Edits to a minibinder against a DUF3253 domain-containing protein

The target is a DUF3253 domain-containing protein from Sphingomonadaceae.

Target sequence: MTDAKAAILSLLAQRAPDATICPSEVARTIAADWRAEMPVVHAAIDALVGDGLVRLSWKGRPMATRSGPYRIGHPIDR

Starting binder sequence: SVKNALLQLEQDFEDVVSVADLKESVQQAIQQVQSESPEVAKELQKVLNILKKHSGEKAQDKAWKQLKKIIKNNQ

Backbone model:
């Protein structure tokens, strides 16, 4: 699998349009040892943010730069 | 070491693990640092108390802010 990116996008597609997921949810989907997968998941999320394919938030507020805990959602550009 | 314990806690908060998992992580960190720095252990008890007092993202956010102060003070 490549595919933390694919897992992220698939999980978001399965959820309501305004839903968010957390990084550990993604890791648990793709690996039994999800903690070991966390660096790959964070890197994949950063790439998807750079590509405009996901948006980060915390406590319902958009997050421009990833720092600390975060949630992943659909891009706001609709 | 104190730095290693704090780094692991920082990672758990960035992974957005459950409040229950974070409580366990903070408890383990307190035990890990107690002999080397009882002062840091006491400050980490404040983090644990926040996680016990609040729930959900509020608990995580407040505990995260307290943890950042501890990390800054122990650089």
């Amino acid at each position: 699998m490549t595919d933390a990116k694919a897992a992220i996008l698939s999980l978001l597609a399965q959820r309501a349009p305004d839903a968010t997921i957390c990084p550990s949810e993604v890791a648990r989907t793709i690996a039994a040892d999800w903690r070991a997968e966390m660096p790959v998941v964070h890197a994949a999320i950063d790439a998807l943010v750079g590509d405009g394919l996901v948006r980060l938030s915390w406590k319902g507020r958009p997050m421009a730069t990833r720092s600390g805990p975060y949630r992943i959602g659909h891009p706001i550009d609709r | 070491s104190v730095k290693n314990a704090l780094l692991q806690l920082e990672q758990d908060f960035e992974d957005v693990v459950s409040v229950a998992d974070l409580k366990e992580s903070v408890q383990q960190a307190i035990q890990q640092v107690q002999s080397e720095s009882p002062e840091v252990a006491k400050e980490l008890q404040k983090v644990l108390n926040i996680l016990k007092k609040h729930s959900g993202e509020k608990a995580q956010d407040k505990a995260w802010k307290q943890l950042k102060k501890i990390i800054k003070n122990n650089q």

All structures here are computer models, and every effect on binding is predicted from them rather than measured.

Trial 1 makes the edit E14->F in the binder's first helix, where the glutamate rests against target G68. The edit is predicted to impair binding and is dropped. The variant cannot be placed reliably on the target, so no contacts explain the result.

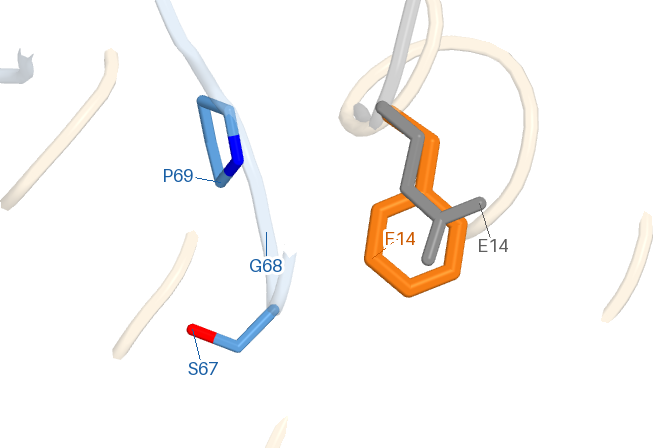
E14->F near target S67, G68 and P69, with the old side chain gray, the new one orange and target residues blue. The close-ups each come from a single predicted structure, whose polar contacts are dashed; the description keeps to bonds found in a majority of the models.

Trial 2 tries D15->E. Binder D15 touches target M38, hydrogen bonds to target H42 and forms a backbone-to-backbone hydrogen bond with target S24. The predicted effect is strongly negative, and D15 stays. The docking is uncertain, but since the charge is unchanged, the extra methylene probably overshoots a site suited to the shorter acid.

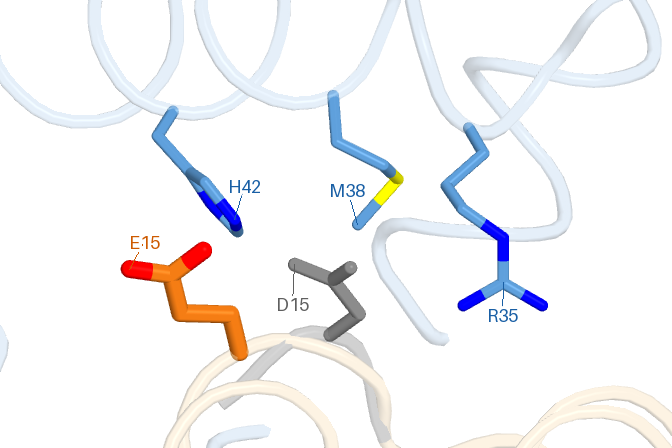
D15->E with target R35, M38 and H42.

Trial 3 combines V16->Y and E57->I. Binder V16, in the loop after the first helix, nestles against target C22, P23, W58 and P69. Binder E57, in the fourth helix, touches target W58, hydrogen bonds to the backbone of target K59 and forms a salt bridge with target R71. The pair is computed to be unfavorable and is set aside. No dependable arrangement emerges. Crowding by tyrosine and the loss of the acid are both possible causes.

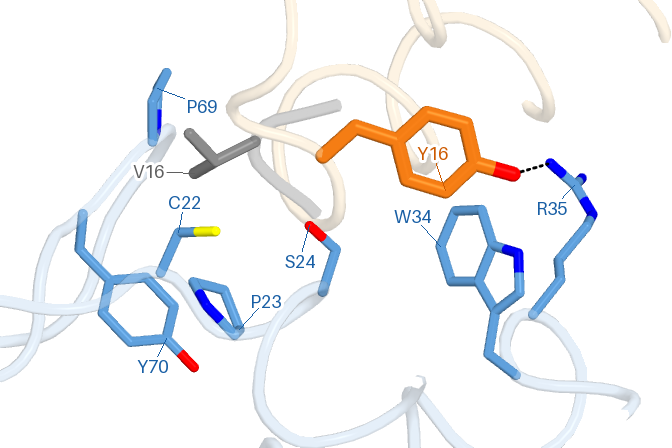
V16->Y with target C22, P23, S24, W34, P69 and Y70.

Trial 4 makes E57->R, replacing the binder's acid beside target W58, K59 and R71. This is expected to hurt badly, and it is not kept. The binder's position becomes uncertain, plausibly because arginine brings positive charge toward two basic target residues.

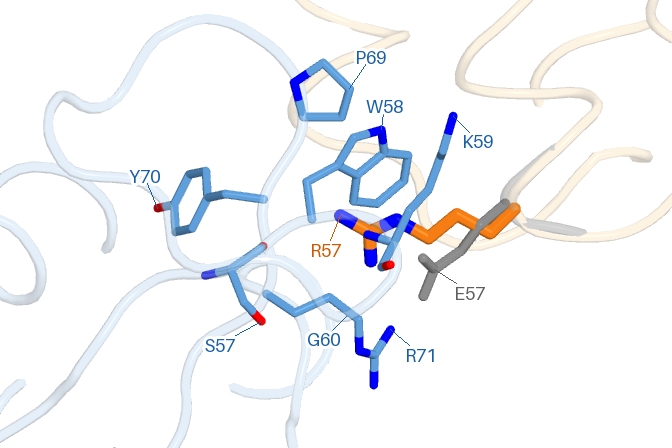
E57->R laid onto the earlier design's pose, with target W58, K59 and R71.

Trial 5 shortens that same partner of target W58, K59 and R71 with E57->D. Predicted binding is about the same, and the starting design remains the best design so far. Aspartate keeps the contact with W58 and the salt bridge with R71 but gives up the hydrogen bond to K59. Acids of either length seem to suit this basic patch.

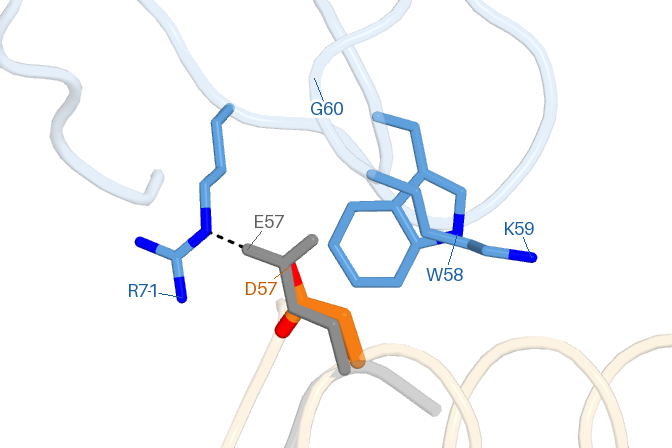
E57->D with target W58, K59, G60 and R71.

Trial 6 tests V16->T, at the binder loop residue lying against target C22, P23, W58 and P69. The edit is predicted to improve binding greatly, and the variant becomes the best design so far. Threonine keeps those contacts, adds a hydrogen bond to the backbone of target Y70 and bonds through its own backbone to target S24. Binder E57 also settles against target R71. The likely advantage is that threonine preserves valine's branched shape while offering a hydroxyl to nearby polar groups.

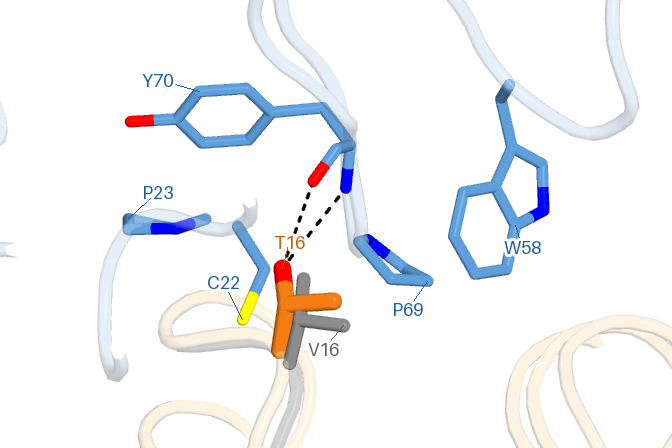
V16->T with target C22, P23, W58, P69 and Y70.

Trial 7 pairs Q32->E with W64->E. Binder Q32, in the second helix, has no lasting target contact, while binder W64, in the fourth, lies over target G68 and P69. Together they are predicted to destabilize the complex severely, and both are discarded. The model finds no trustworthy placement. Losing a broad ring from the glycine and proline surface is the more obvious suspect, although neither edit is tested alone.

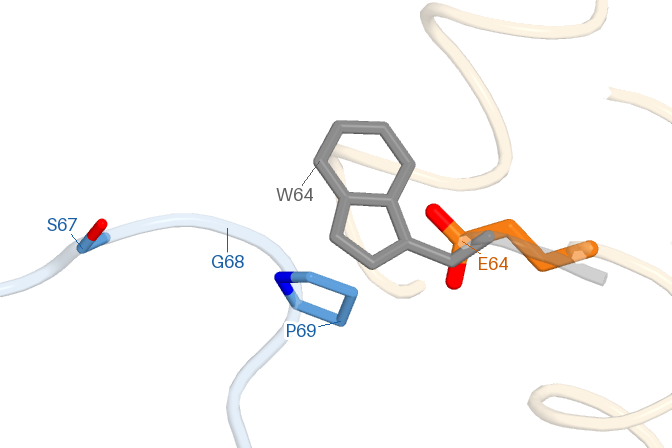
W64->E with target S67, G68 and P69.

Trial 8 applies E14->F to the binder carrying T16, where E14 still touches target G68. The predicted effect is negative, so glutamate stays. Phenylalanine also touches G68, and the contacts leave the loss unexplained.

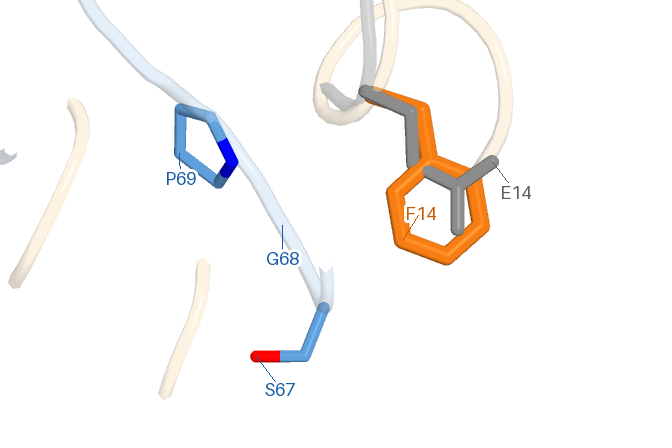
E14->F with target S67, G68 and P69.

Trial 9 makes D12->N in the first helix, where the binder's aspartate forms a salt bridge with target R35. No real change in binding is predicted, and the edit is not adopted. Asparagine hydrogen bonds to R35, suggesting that a neutral polar partner serves about as well as a charged one.

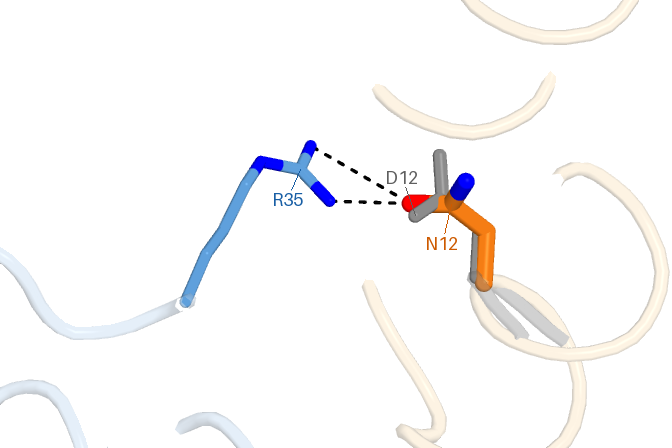
D12->N with target R35.

Trial 10 changes neighboring loop residues with T16->S and V17->I. Binder T16 contacts target C22, P23, W58 and P69 and hydrogen bonds to target S24 and Y70, while binder V17 leans on target W34. The combination is computed to be highly unfavorable and is dropped. Isoleucine still meets W34, but serine retains only the P23 contact and the Y70 bond. Threonine's methyl group may help seat the loop, though the larger isoleucine could share the blame.

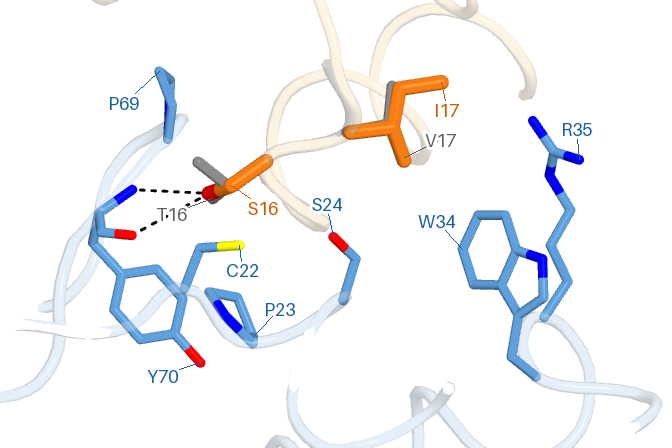
T16->S and V17->I with target C22, P23, S24, W34, P69 and Y70.

Trial 11 tries T16->G alone, removing the binder side chain that sits among target C22, P23, W58, P69 and Y70. It is expected to hurt, and T16 is retained. Glycine only grazes target C22 and S24. The cost probably comes from lost packing and hydrogen bonds, perhaps with a floppier loop.

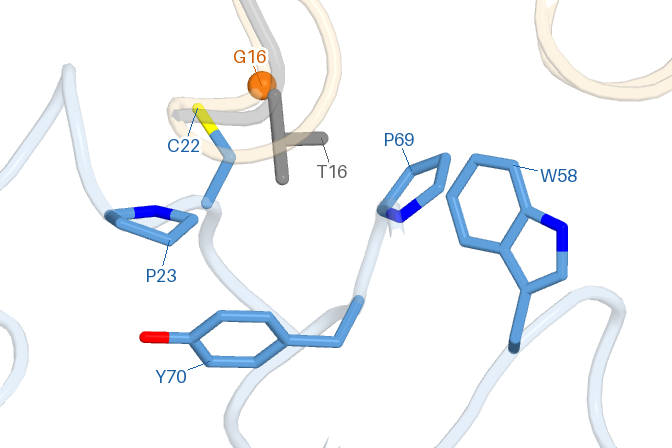
T16->G with target C22, P23, W58, P69 and Y70.

Trial 12 joins E14->M and D61->A. Binder E14 touches target G68. Binder D61, in the fourth helix, lies against target W58 and K59, with a hydrogen bond to the first and a salt bridge to the second. The pair is predicted to impair binding sharply and is not kept. Methionine still touches G68, but alanine keeps only a contact with K59. Elsewhere, binder D15 loses its backbone bond to target S24, binder T16 leaves target C22, and binder K65 moves away from the like charge of K59. Removing D61's polar links may shift the whole binder, but methionine's share is unknown.

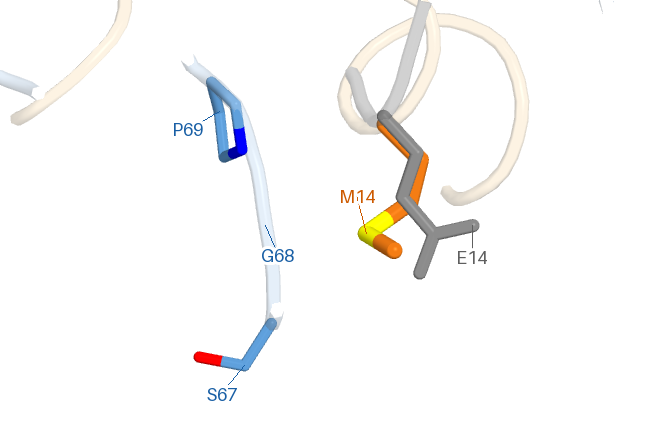
E14->M with target S67, G68 and P69.

Trial 13 makes F13->M and T16->V. Binder F13, in the first helix, only brushes target G68 and P69, while binder T16 fits against target C22, P23, W58 and P69 and bonds to target S24 and Y70. A large destabilization of the complex is predicted, and neither edit is carried forward. The variant has no well-defined position on the target. Undoing the edit from trial 6 could account for much of this, though F13 may matter too.

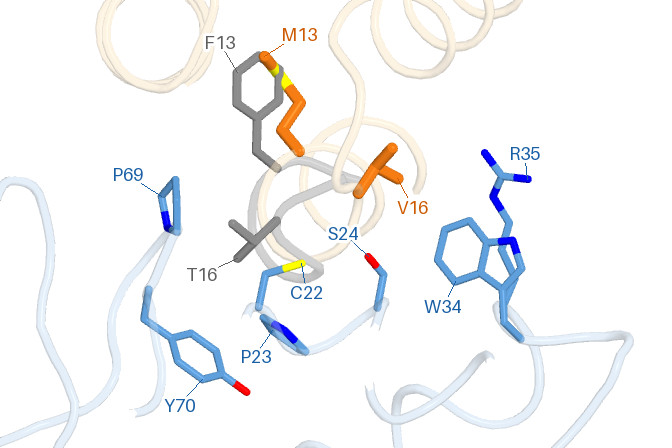
T16->V and F13->M with target C22, P23, S24, W34, P69 and Y70.

Trial 14 combines V2->T and Q60->V. Binder V2, in the first helix, makes no regular target contact, and binder Q60, in the fourth, touches target W58. The predicted effect is positive, making this the best design so far. T2 stays off the target, while V60 reaches both W58 and target P69. The binder's loop also shifts: V17 now meets target C22 and W58, and T16 leaves target C22 and P23 and trades its backbone bond to target S24 for another hydrogen bond to that residue. A compact nonpolar side chain plausibly suits the tryptophan and proline rings, but the gain belongs to the two edits together.

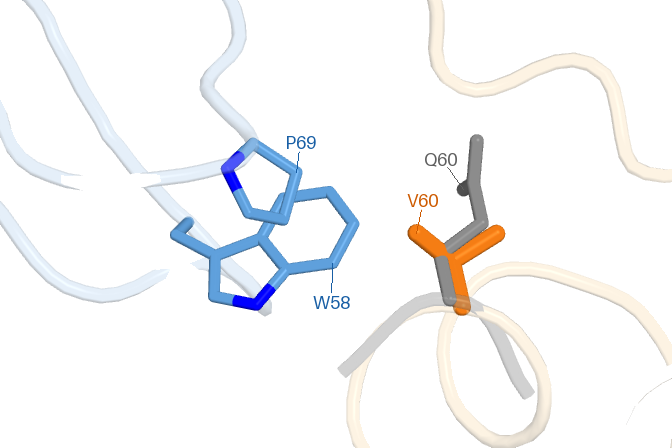
Q60->V with target W58 and P69.

Trial 15 introduces E57->R and D61->R. Both binder acids touch and hydrogen bond into the target's W58 and K59 segment, with salt bridges from E57 to target R71 and from D61 to K59. The edits are computed to be very unfavorable and are discarded. No reliable docking is found. As in trial 4, repulsion from the basic patch is the likely cause.

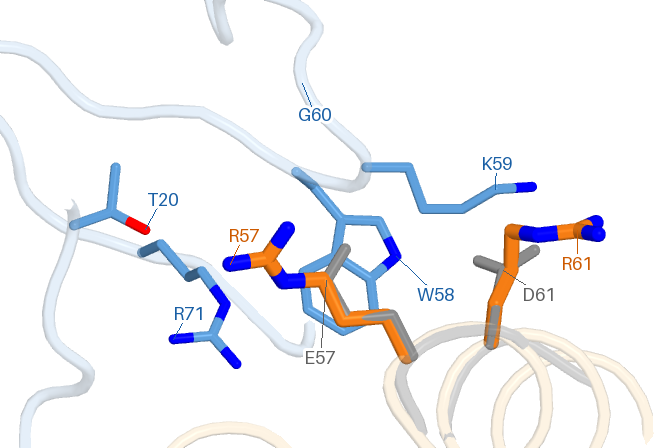
E57->R and D61->R laid onto the earlier design's pose, with target W58, K59, G60 and R71.

Trial 16 tests Q32->K at a binder position with no persistent target contact. The predicted effect is neutral, and Q32 stays. Lysine also remains clear of the target, which probably explains the indifference. A salt bridge appears between binder E14 and target R66 without evident benefit.

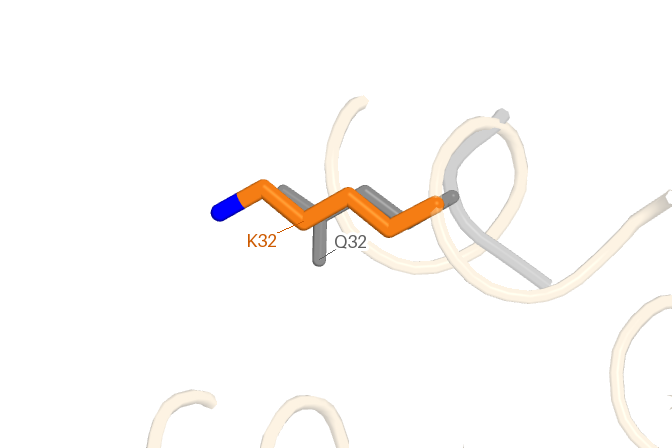
Q32->K, with no target residue close enough to be drawn.

Trial 17 makes E14->F in the binder carrying T2, T16 and V60, with the glutamate against target G68. The edit is predicted to impair binding and is dropped. Phenylalanine spreads over target R66, S67 and G68, and binder F13 meets target P69, so more contact does not bring better predicted binding. An acid may simply suit the neighborhood of R66 better than a ring, although the contacts do not establish this.

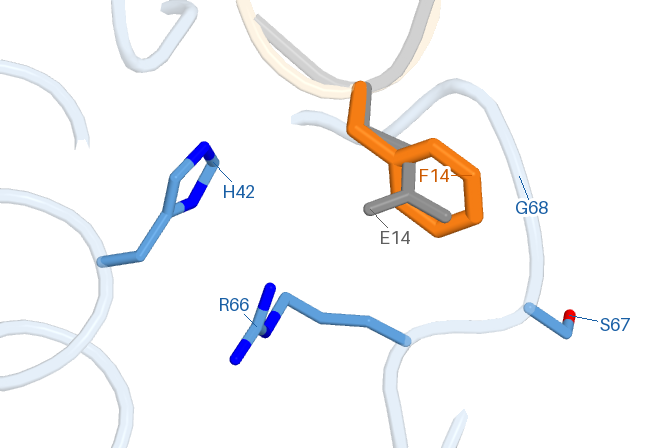
E14->F with target H42, R66, S67 and G68.

Trial 18 pairs K3->L with V17->T. Binder K3, in the first helix, has no stable target contact, and binder V17 rests against target C22 and W58. The edits are expected to help, and both are kept. L3 stays away from the target. T17 preserves valine's contacts and also touches and hydrogen bonds to target R71, while binder E57 loses its salt bridge to that arginine. Adding a hydroxyl without changing shape is a plausible source of the gain, though K3->L may contribute.

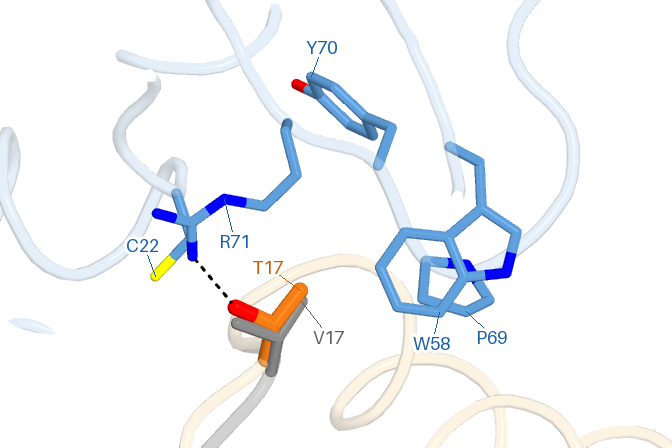
V17->T with target C22, W58, P69, Y70 and R71.

The best design overall comes from trial 18 and carries V2->T, K3->L, V16->T, V17->T and Q60->V. Its interface is modelled with confidence, and it is predicted to bind far better than the starting design.

Final binder sequence: STLNALLQLEQDFEDTTSVADLKESVQQAIQQVQSESPEVAKELQKVLNILKKHSGEKAVDKAWKQLKKIIKNNQ

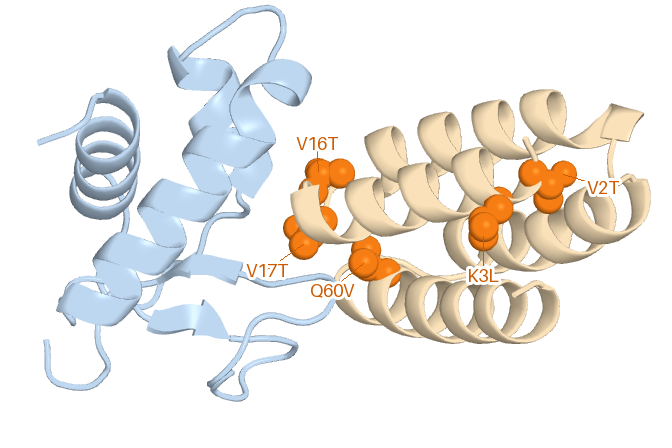
The final complex, with the target pale blue, the binder pale orange and side chains that differ from the start as orange spheres.

The predictions favor small, branched side chains with a hydroxyl in the binder's loop. The clearest case is T16, which ends up bonded to target S24 and against target W34. T17 lies against target C22 and W58 and bonds to target R71, though it is supported only as part of a pair. Just before the loop, the short acid D15 is favored beside target S24, M38 and H42. Binder D21 pairs with target R28 but is untested.

In the binder's fourth helix, the predictions favor acids at 57 and 61, facing target W58, K59 and R71, with aspartate or glutamate acceptable at 57. Nonpolar V60 and W64 cover target W58, G68 and P69. The evidence for positions 60, 61 and 64 comes only from combined edits. Binder position 12 tolerates asparagine, and position 32 tolerates lysine.

The predictions argue against arginine facing the basic patch, glutamate at 15, phenylalanine at 14 and glycine at 16. Serine, tyrosine and a return to valine at 16 are also disfavored, each in company with another edit, as are alanine at 61 and glutamate at 64.